# Substitutions in a minibinder against a DUF2787 protein

The target is a DUF2787 domain-containing protein from Gammaproteobacteria. Its binding site combines a largely hydrophobic helical face with neighboring strands and loops.

Target sequence: MNTLTFSQAHRAVPVSPKFLELIQQQLNQTQDATGFITVHFRDSTYSSELGGFHPVEVGLREMSKGTVDILYITEFAFSGGPFPELERCIDFDIGNQMAYSQMCGWQDIQHREIRELYQLWETNFLSYVENGCLDEIQVKVN

Starting 65-residue minibinder: MDLEEKLKEKGYKVIALSNPLKGVIYFFILQELSDEEFEELKSILEEYVKENYGDDIEVEFKVLS

Backbone model:
Amino acid sequence: MNTLTFSQAHRAVPVSPKFLELIQQQLNQTQDATGFITVHFRDSTYSSELGGFHPVEVGLREMSKGTVDILYITEFAFSGGPFPELERCIDFDIGNQMAYSQMCGWQDIQHREIRELYQLWETNFLSYVENGCLDEIQVKVN
Amino acid sequence: MDLEEKLKEKGYKVIALSNPLKGVIYFFILQELSDEEFEELKSILEEYVKENYGDDIEVEFKVLS
């Protein structure tokens, strides 16, 4: 088993040990992960017509061997209107210290409301993974 | 009128977070509001949820002091 060290770049967002353990488990299934890595969580039945659980992408950068930095945690959703497309709906851009929401745009990630949003968001997300609601998980080395 | 456009027009800053497993939508209010402003915002958001998701979806407001 390869134990990764996660850098402190995520300190403004209170990423939990359980979240880090989940990401490590996914990265351990990829033997040559270097550079920029994305982990994709998807509900295979999610559609604009039927709804479902929103896809999530976690972006990571290898800082040194065995040490990774979480750059962002992004949730996407289908837009409304006649030509729905997947668009960013919530983005915890840890690398740039900004948080995005579709309704409010970019906000400072250190804002207290954003930290509370993240805590609830993460709790819900981990529950979805645990319950098999995000049934497809893919690691991409870019 | 789109909910996002209506909220922007009225100057409300809100983030929505849905939880389909629990059947709830959380609304995080990113500003201090008077009681009158909060009641207006609550009415707008509850009506939107009812019209678009039906009566079975619980709505919770997260107001930070």

All structures and binding outcomes here come from computation, not measurement. Each substitution is made in the binder and compared with the parent sequence, meaning the best design so far.

## Leu21→Ala

Set against the parent sequence, Leu21→Ala has inferior predicted binding. This loop leucine rests against target Phe53, Tyr128 and Asn131, whereas alanine reaches only Phe53. The hydrogen bond to target Tyr128 also passes from the binder's Ser18 backbone to its Asn19. Lost nonpolar coverage probably explains the drop, and leucine stays.

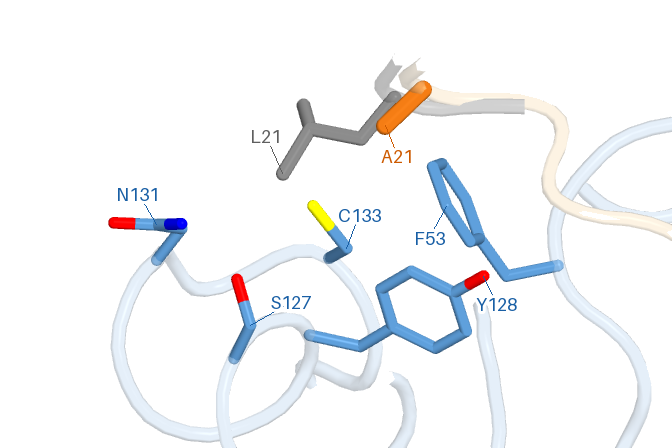
Leu21→Ala, with the old side chain gray, the new one orange, and target residues including Phe53, Tyr128 and Asn131 blue. Only one of the repeated predictions is pictured each time, with dashes for its possible hydrogen bonds; some don't hold up in repeat predictions, and the text doesn't count them.

## Ala16→Glu

The Ala16→Glu mutant's engagement with the target likely remains steady. Either side chain on the first strand only grazes target Ile90 and Met103, which may be why the charge is tolerated. Alanine is retained.

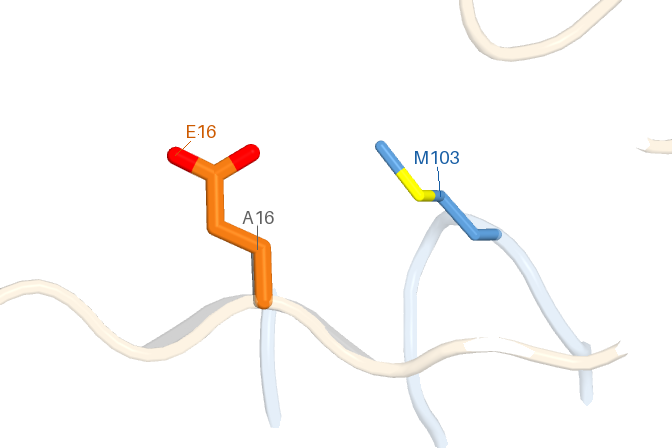
Ala16→Glu beside target Met103.

## Pro20→Phe

With Pro20→Phe, the binder is predicted to hold the target far less firmly. The loop proline sits against target Phe53, but the mutant cannot be placed reliably, so its contacts are unknown. The loop may need proline's rigidity or lack room for phenylalanine. Proline stays.

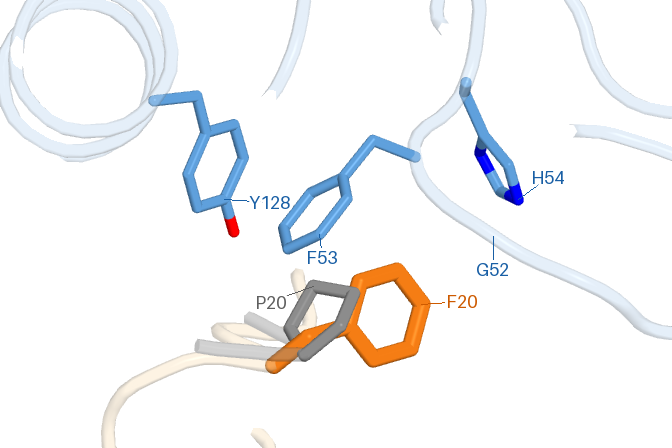
Pro20→Phe near target Gly52, Phe53, His54 and Tyr128.

## Leu64→Pro

Compared with the parent sequence, Leu64→Pro shows superior predicted binding. Both residues meet target Glu113 from the C-terminal loop, while binder Leu30 trades target Cys104 for Ile114. Proline restricts the backbone and may steady the tail, though the contacts alone do not establish why it helps. Pro64 is carried forward.

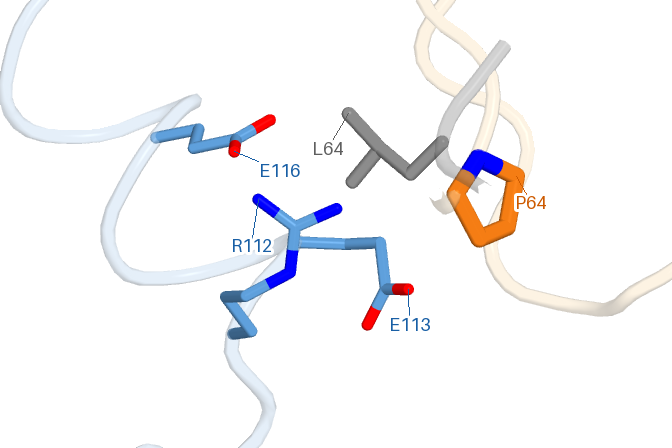
Leu64→Pro with target Arg112, Glu113 and Glu116.

## Phe28→Leu

Engagement likely fades with Phe28→Leu. On the second strand, phenylalanine spans target Glu116, Leu117 and Leu120, of which leucine keeps only Leu117. Binder Leu30 also loses target Gln107 and Ile114. Reduced coverage may contribute, and phenylalanine stays.

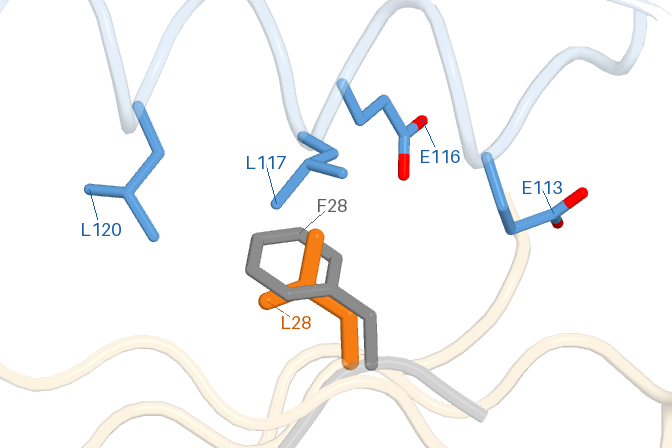
Phe28→Leu facing target Glu113, Glu116, Leu117 and Leu120.

## Phe28→Ile

With Phe28→Ile, the binder is expected to hold on about as firmly as before. Isoleucine also keeps only target Leu117, so losing the ring's contacts cannot by itself explain the leucine result. Here binder Leu30 gains target Cys104 while losing Ile114, which might compensate. The parent sequence is unchanged.

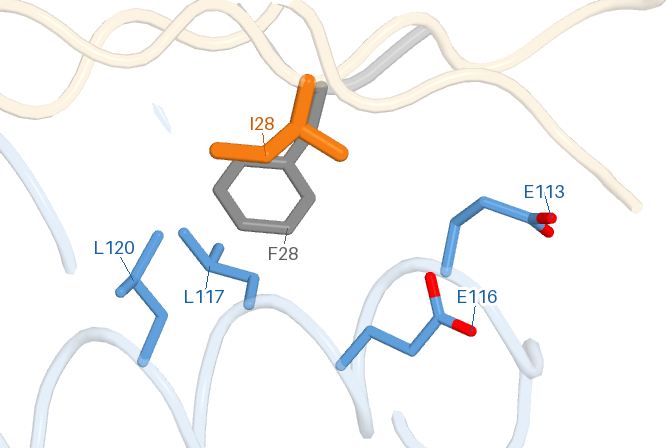
Phe28→Ile facing target Glu113, Glu116, Leu117 and Leu120.

## Val63→Pro

Modelled binding of Val63→Pro is superior to that of the parent sequence. This loop valine has no lasting contact, and proline merely brushes target Glu113, which binder Pro64 no longer rests against. Binder Leu30, however, now meets target His111 and forms a backbone hydrogen bond to it. The benefit therefore seems indirect, perhaps through a stiffer tail. Pro63 is kept alongside Pro64.

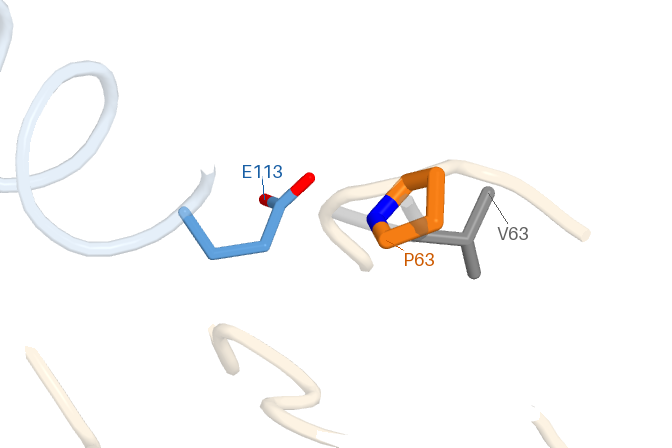
Val63→Pro beside target Glu113.

## Ile15→Lys

The Ile15→Lys mutant's engagement likely fades sharply. Isoleucine on the first strand nestles against target Ser101, Cys104 and Leu117, and lysine yields no dependable bound arrangement. Burying a charge there probably costs too much. Isoleucine stays.

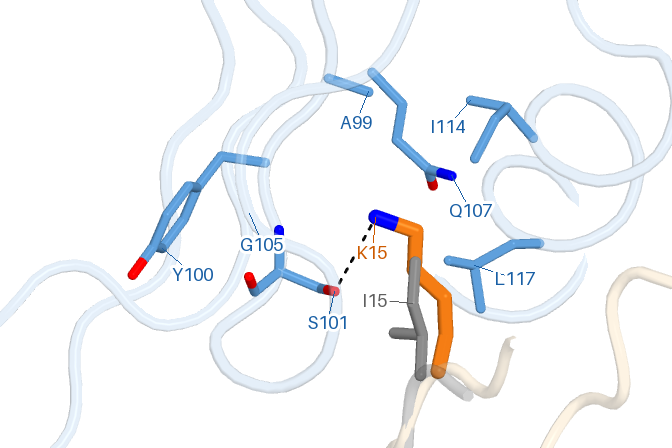
Ile15→Lys among target Ala99, Tyr100, Ser101, Ile114 and Leu117.

## Glu4→Arg

With Glu4→Arg, the binder is predicted to grip the target more firmly. Glutamate in the first helix contacts only target Met103. Arginine lies against target Tyr100, Cys104 and Gly105, hydrogen bonding to Tyr100 and the Gln102 backbone. Its long reach and hydrogen bond donors plausibly suit this edge of the site.

Other contacts adjust too. Binder Leu7 and Val14 gain target Cys104, binder Ile15 exchanges target Ser101 and Cys104 for Ala99, and binder Asn19 loses its hydrogen bond to target Asn124. Arg4 joins the parent sequence.

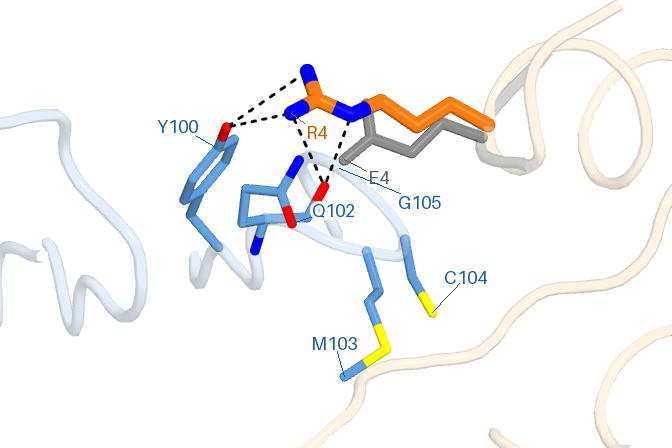
Glu4→Arg, with the old binder overlaid on the new pose, near target Tyr100, Gln102, Met103, Cys104 and Gly105.

## Ser18→Val

Ser18→Val is essentially indistinguishable from the parent sequence in predicted binding. Both residues on the first strand only skim target Met103, leaving little for the added hydrophobic surface to cover. Serine is retained.

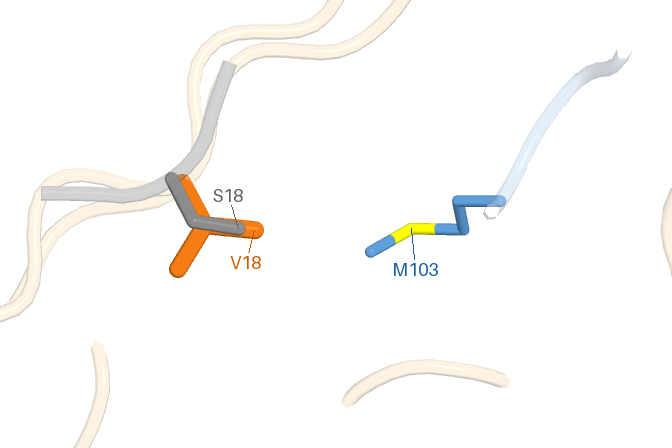
Ser18→Val beside target Met103.

## Leu17→Ile

Engagement likely weakens with Leu17→Ile. From the first strand, leucine reaches target Ile90, Leu117, Leu120 and Trp121. Isoleucine loses Leu120, although binder Tyr26 picks it up. The isomers are similarly hydrophobic, so branching nearer the backbone probably fits this patch less well. Leucine stays.

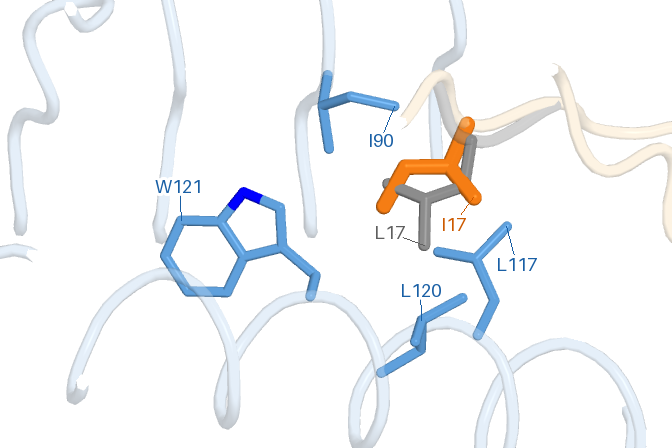
Leu17→Ile among target Ile90, Leu117, Leu120 and Trp121.

## Phe28→Tyr

With Phe28→Tyr, the modelled hold is about as firm as before. Both rings contact target Glu113, Glu116 and Leu117, suggesting that the hydroxyl adds little. Binder Tyr26 gains target Leu120, while binder Lys62 loses its salt bridge to target Glu116. Phenylalanine is retained.

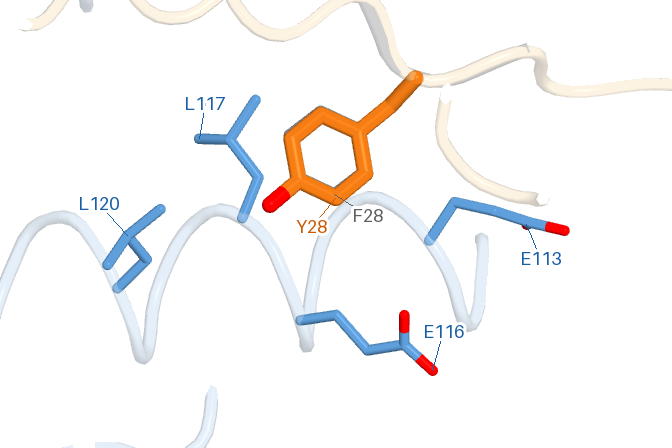
Phe28→Tyr with target Glu113, Glu116, Leu117 and Leu120.

## Tyr48→Arg

Against the parent sequence, Tyr48→Arg shows comparable predicted binding. Tyrosine in the second helix leans on target Met103, which arginine scarcely reaches. Binder Ala16 and Tyr53 also lose that methionine, and binder Leu17 loses target Ile90. A new hydrogen bond from binder Ser65 to target Arg112 may offset these losses. Tyrosine stays.

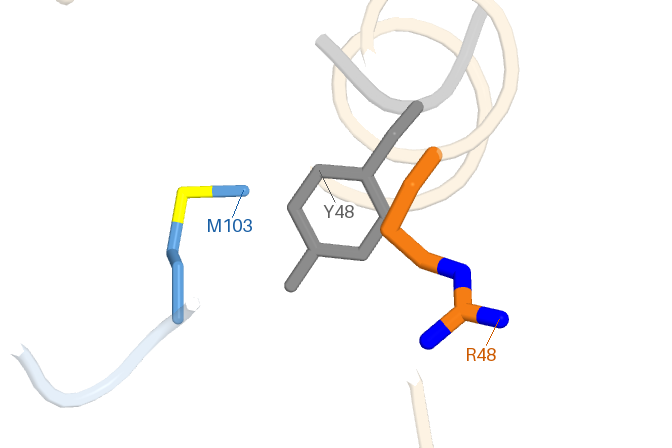
Tyr48→Arg beside target Met103.

## Leu30→Gln

The Leu30→Gln mutant's engagement likely drops steeply. The loop leucine fits among target Gln107, His111, Glu113 and Ile114, whereas glutamine offers only a hydrogen bond to His111. The binder shifts, and its Arg4 loses target Cys104, Gly105 and the hydrogen bond to Tyr100. Binder Asn19 regains its bond to target Asn124, but such gains apparently cannot replace the nonpolar fit. Leucine stays.

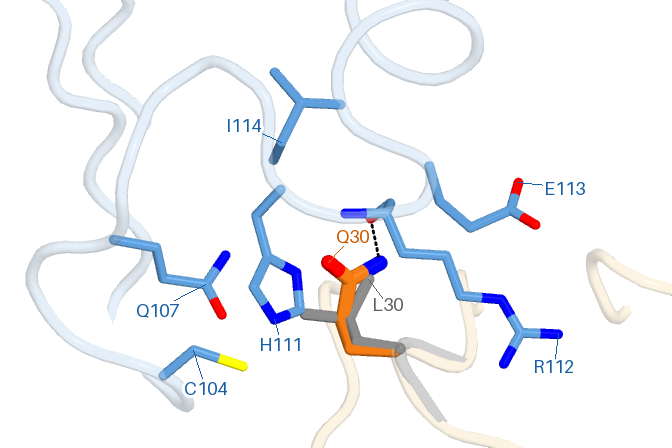
Leu30→Gln, with the old binder overlaid on the new pose, near target Gln107, His111, Glu113 and Ile114.

## Ile15→Glu

With Ile15→Glu, the binder is expected to hold far less firmly. Isoleucine now contacts target Ala99, Tyr100, Ile114 and Leu117, and glutamate leaves the binder's placement uncertain. Both charges fare badly here, which points to a need for hydrophobicity. Isoleucine is retained.

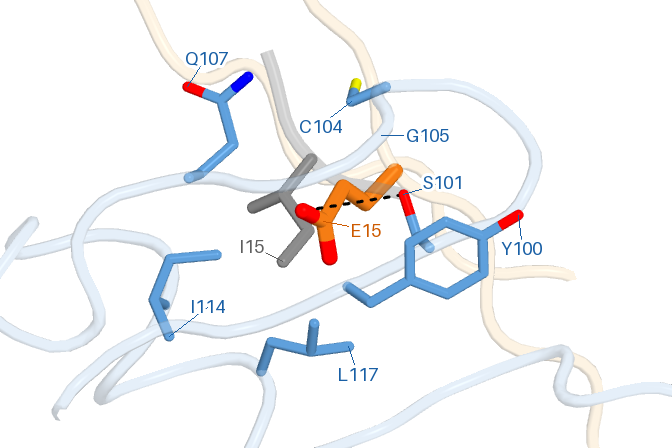
Ile15→Glu among target Tyr100, Ser101, Ile114 and Leu117.

## Leu7→Ala

Computed binding of Leu7→Ala is inferior to that of the parent sequence. Leucine in the first helix covers target Cys104, while alanine only grazes target Met103. The binder moves, its Leu3 leaves that methionine, and its Arg4 loses target Cys104 and the hydrogen bond to Tyr100. Leucine may help seat this helix, and it stays.

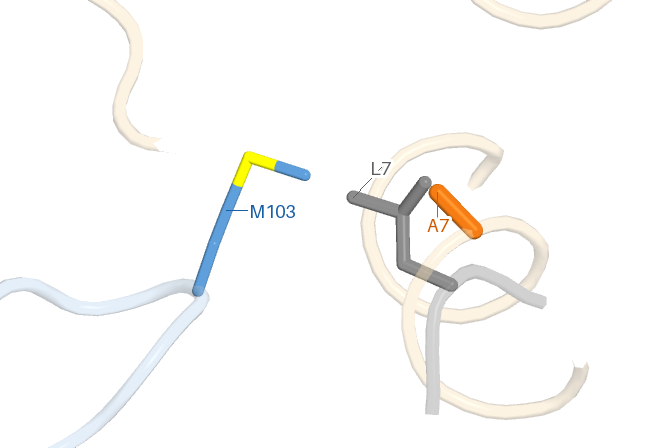
Leu7→Ala, with the old binder overlaid on the new pose, near target Met103.

## Leu7→Pro

Engagement likely fades with Leu7→Pro. Proline gives up target Cys104 without finding another stable partner, and the binder again shifts, with the same losses at its Leu3 and Arg4. Proline can disrupt helices, but the similar alanine result suggests that removing leucine is enough. The substitution is discarded.

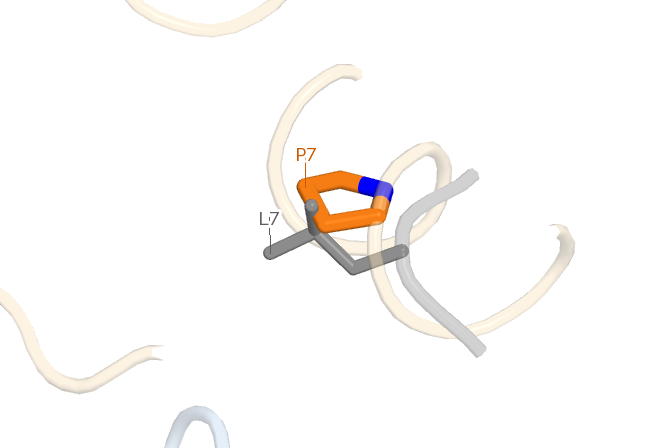
Leu7→Pro, with the old binder overlaid on the new pose and no target residue close enough to draw.

## Glu4→Arg + Val63→Pro + Leu64→Pro

The best design overall carries these three substitutions. Its predicted binding is far better than the starting design's, and its interface is modelled with confidence.

Final sequence: MDLREKLKEKGYKVIALSNPLKGVIYFFILQELSDEEFEELKSILEEYVKENYGDDIEVEFKPPS

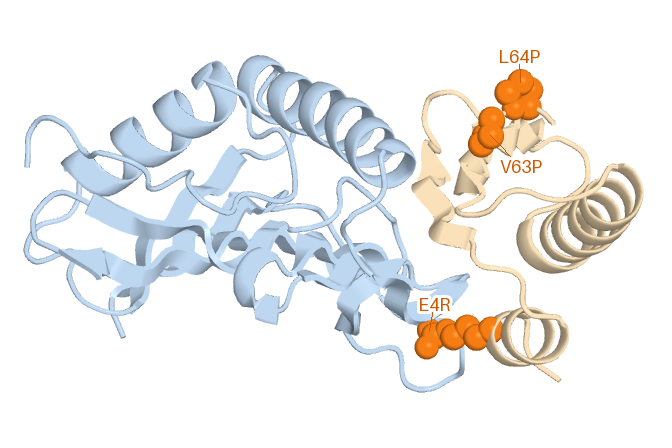
The final complex, with the target pale blue, the binder pale orange, and the substituted Arg4, Pro63 and Pro64 side chains as orange spheres.

## What this target wants from a binder

The predictions favor a hydrophobic center: binder Ile15 against target Ile114 and Leu117, binder Leu17 reaching target Leu120 and Trp121, and binder Leu30 beside target His111 and Ile114. Around it, they favor binder Arg4 hydrogen bonding to target Tyr100 and Gln102, binder Leu7 covering target Cys104, and binder Leu21 against target Tyr128. Proline is preferred at binder loop positions 20, 63 and 64, possibly for its backbone shape.

Binder positions 16, 18 and 48 each tolerate the one alternative tried, and position 28 accepts phenylalanine, tyrosine or isoleucine, though leucine fares worse. The predictions argue against isoleucine at binder position 17 and against shortening the leucines at 7 and 21. Above all, they disfavor charge at 15, phenylalanine at 20 and polar glutamine at 30.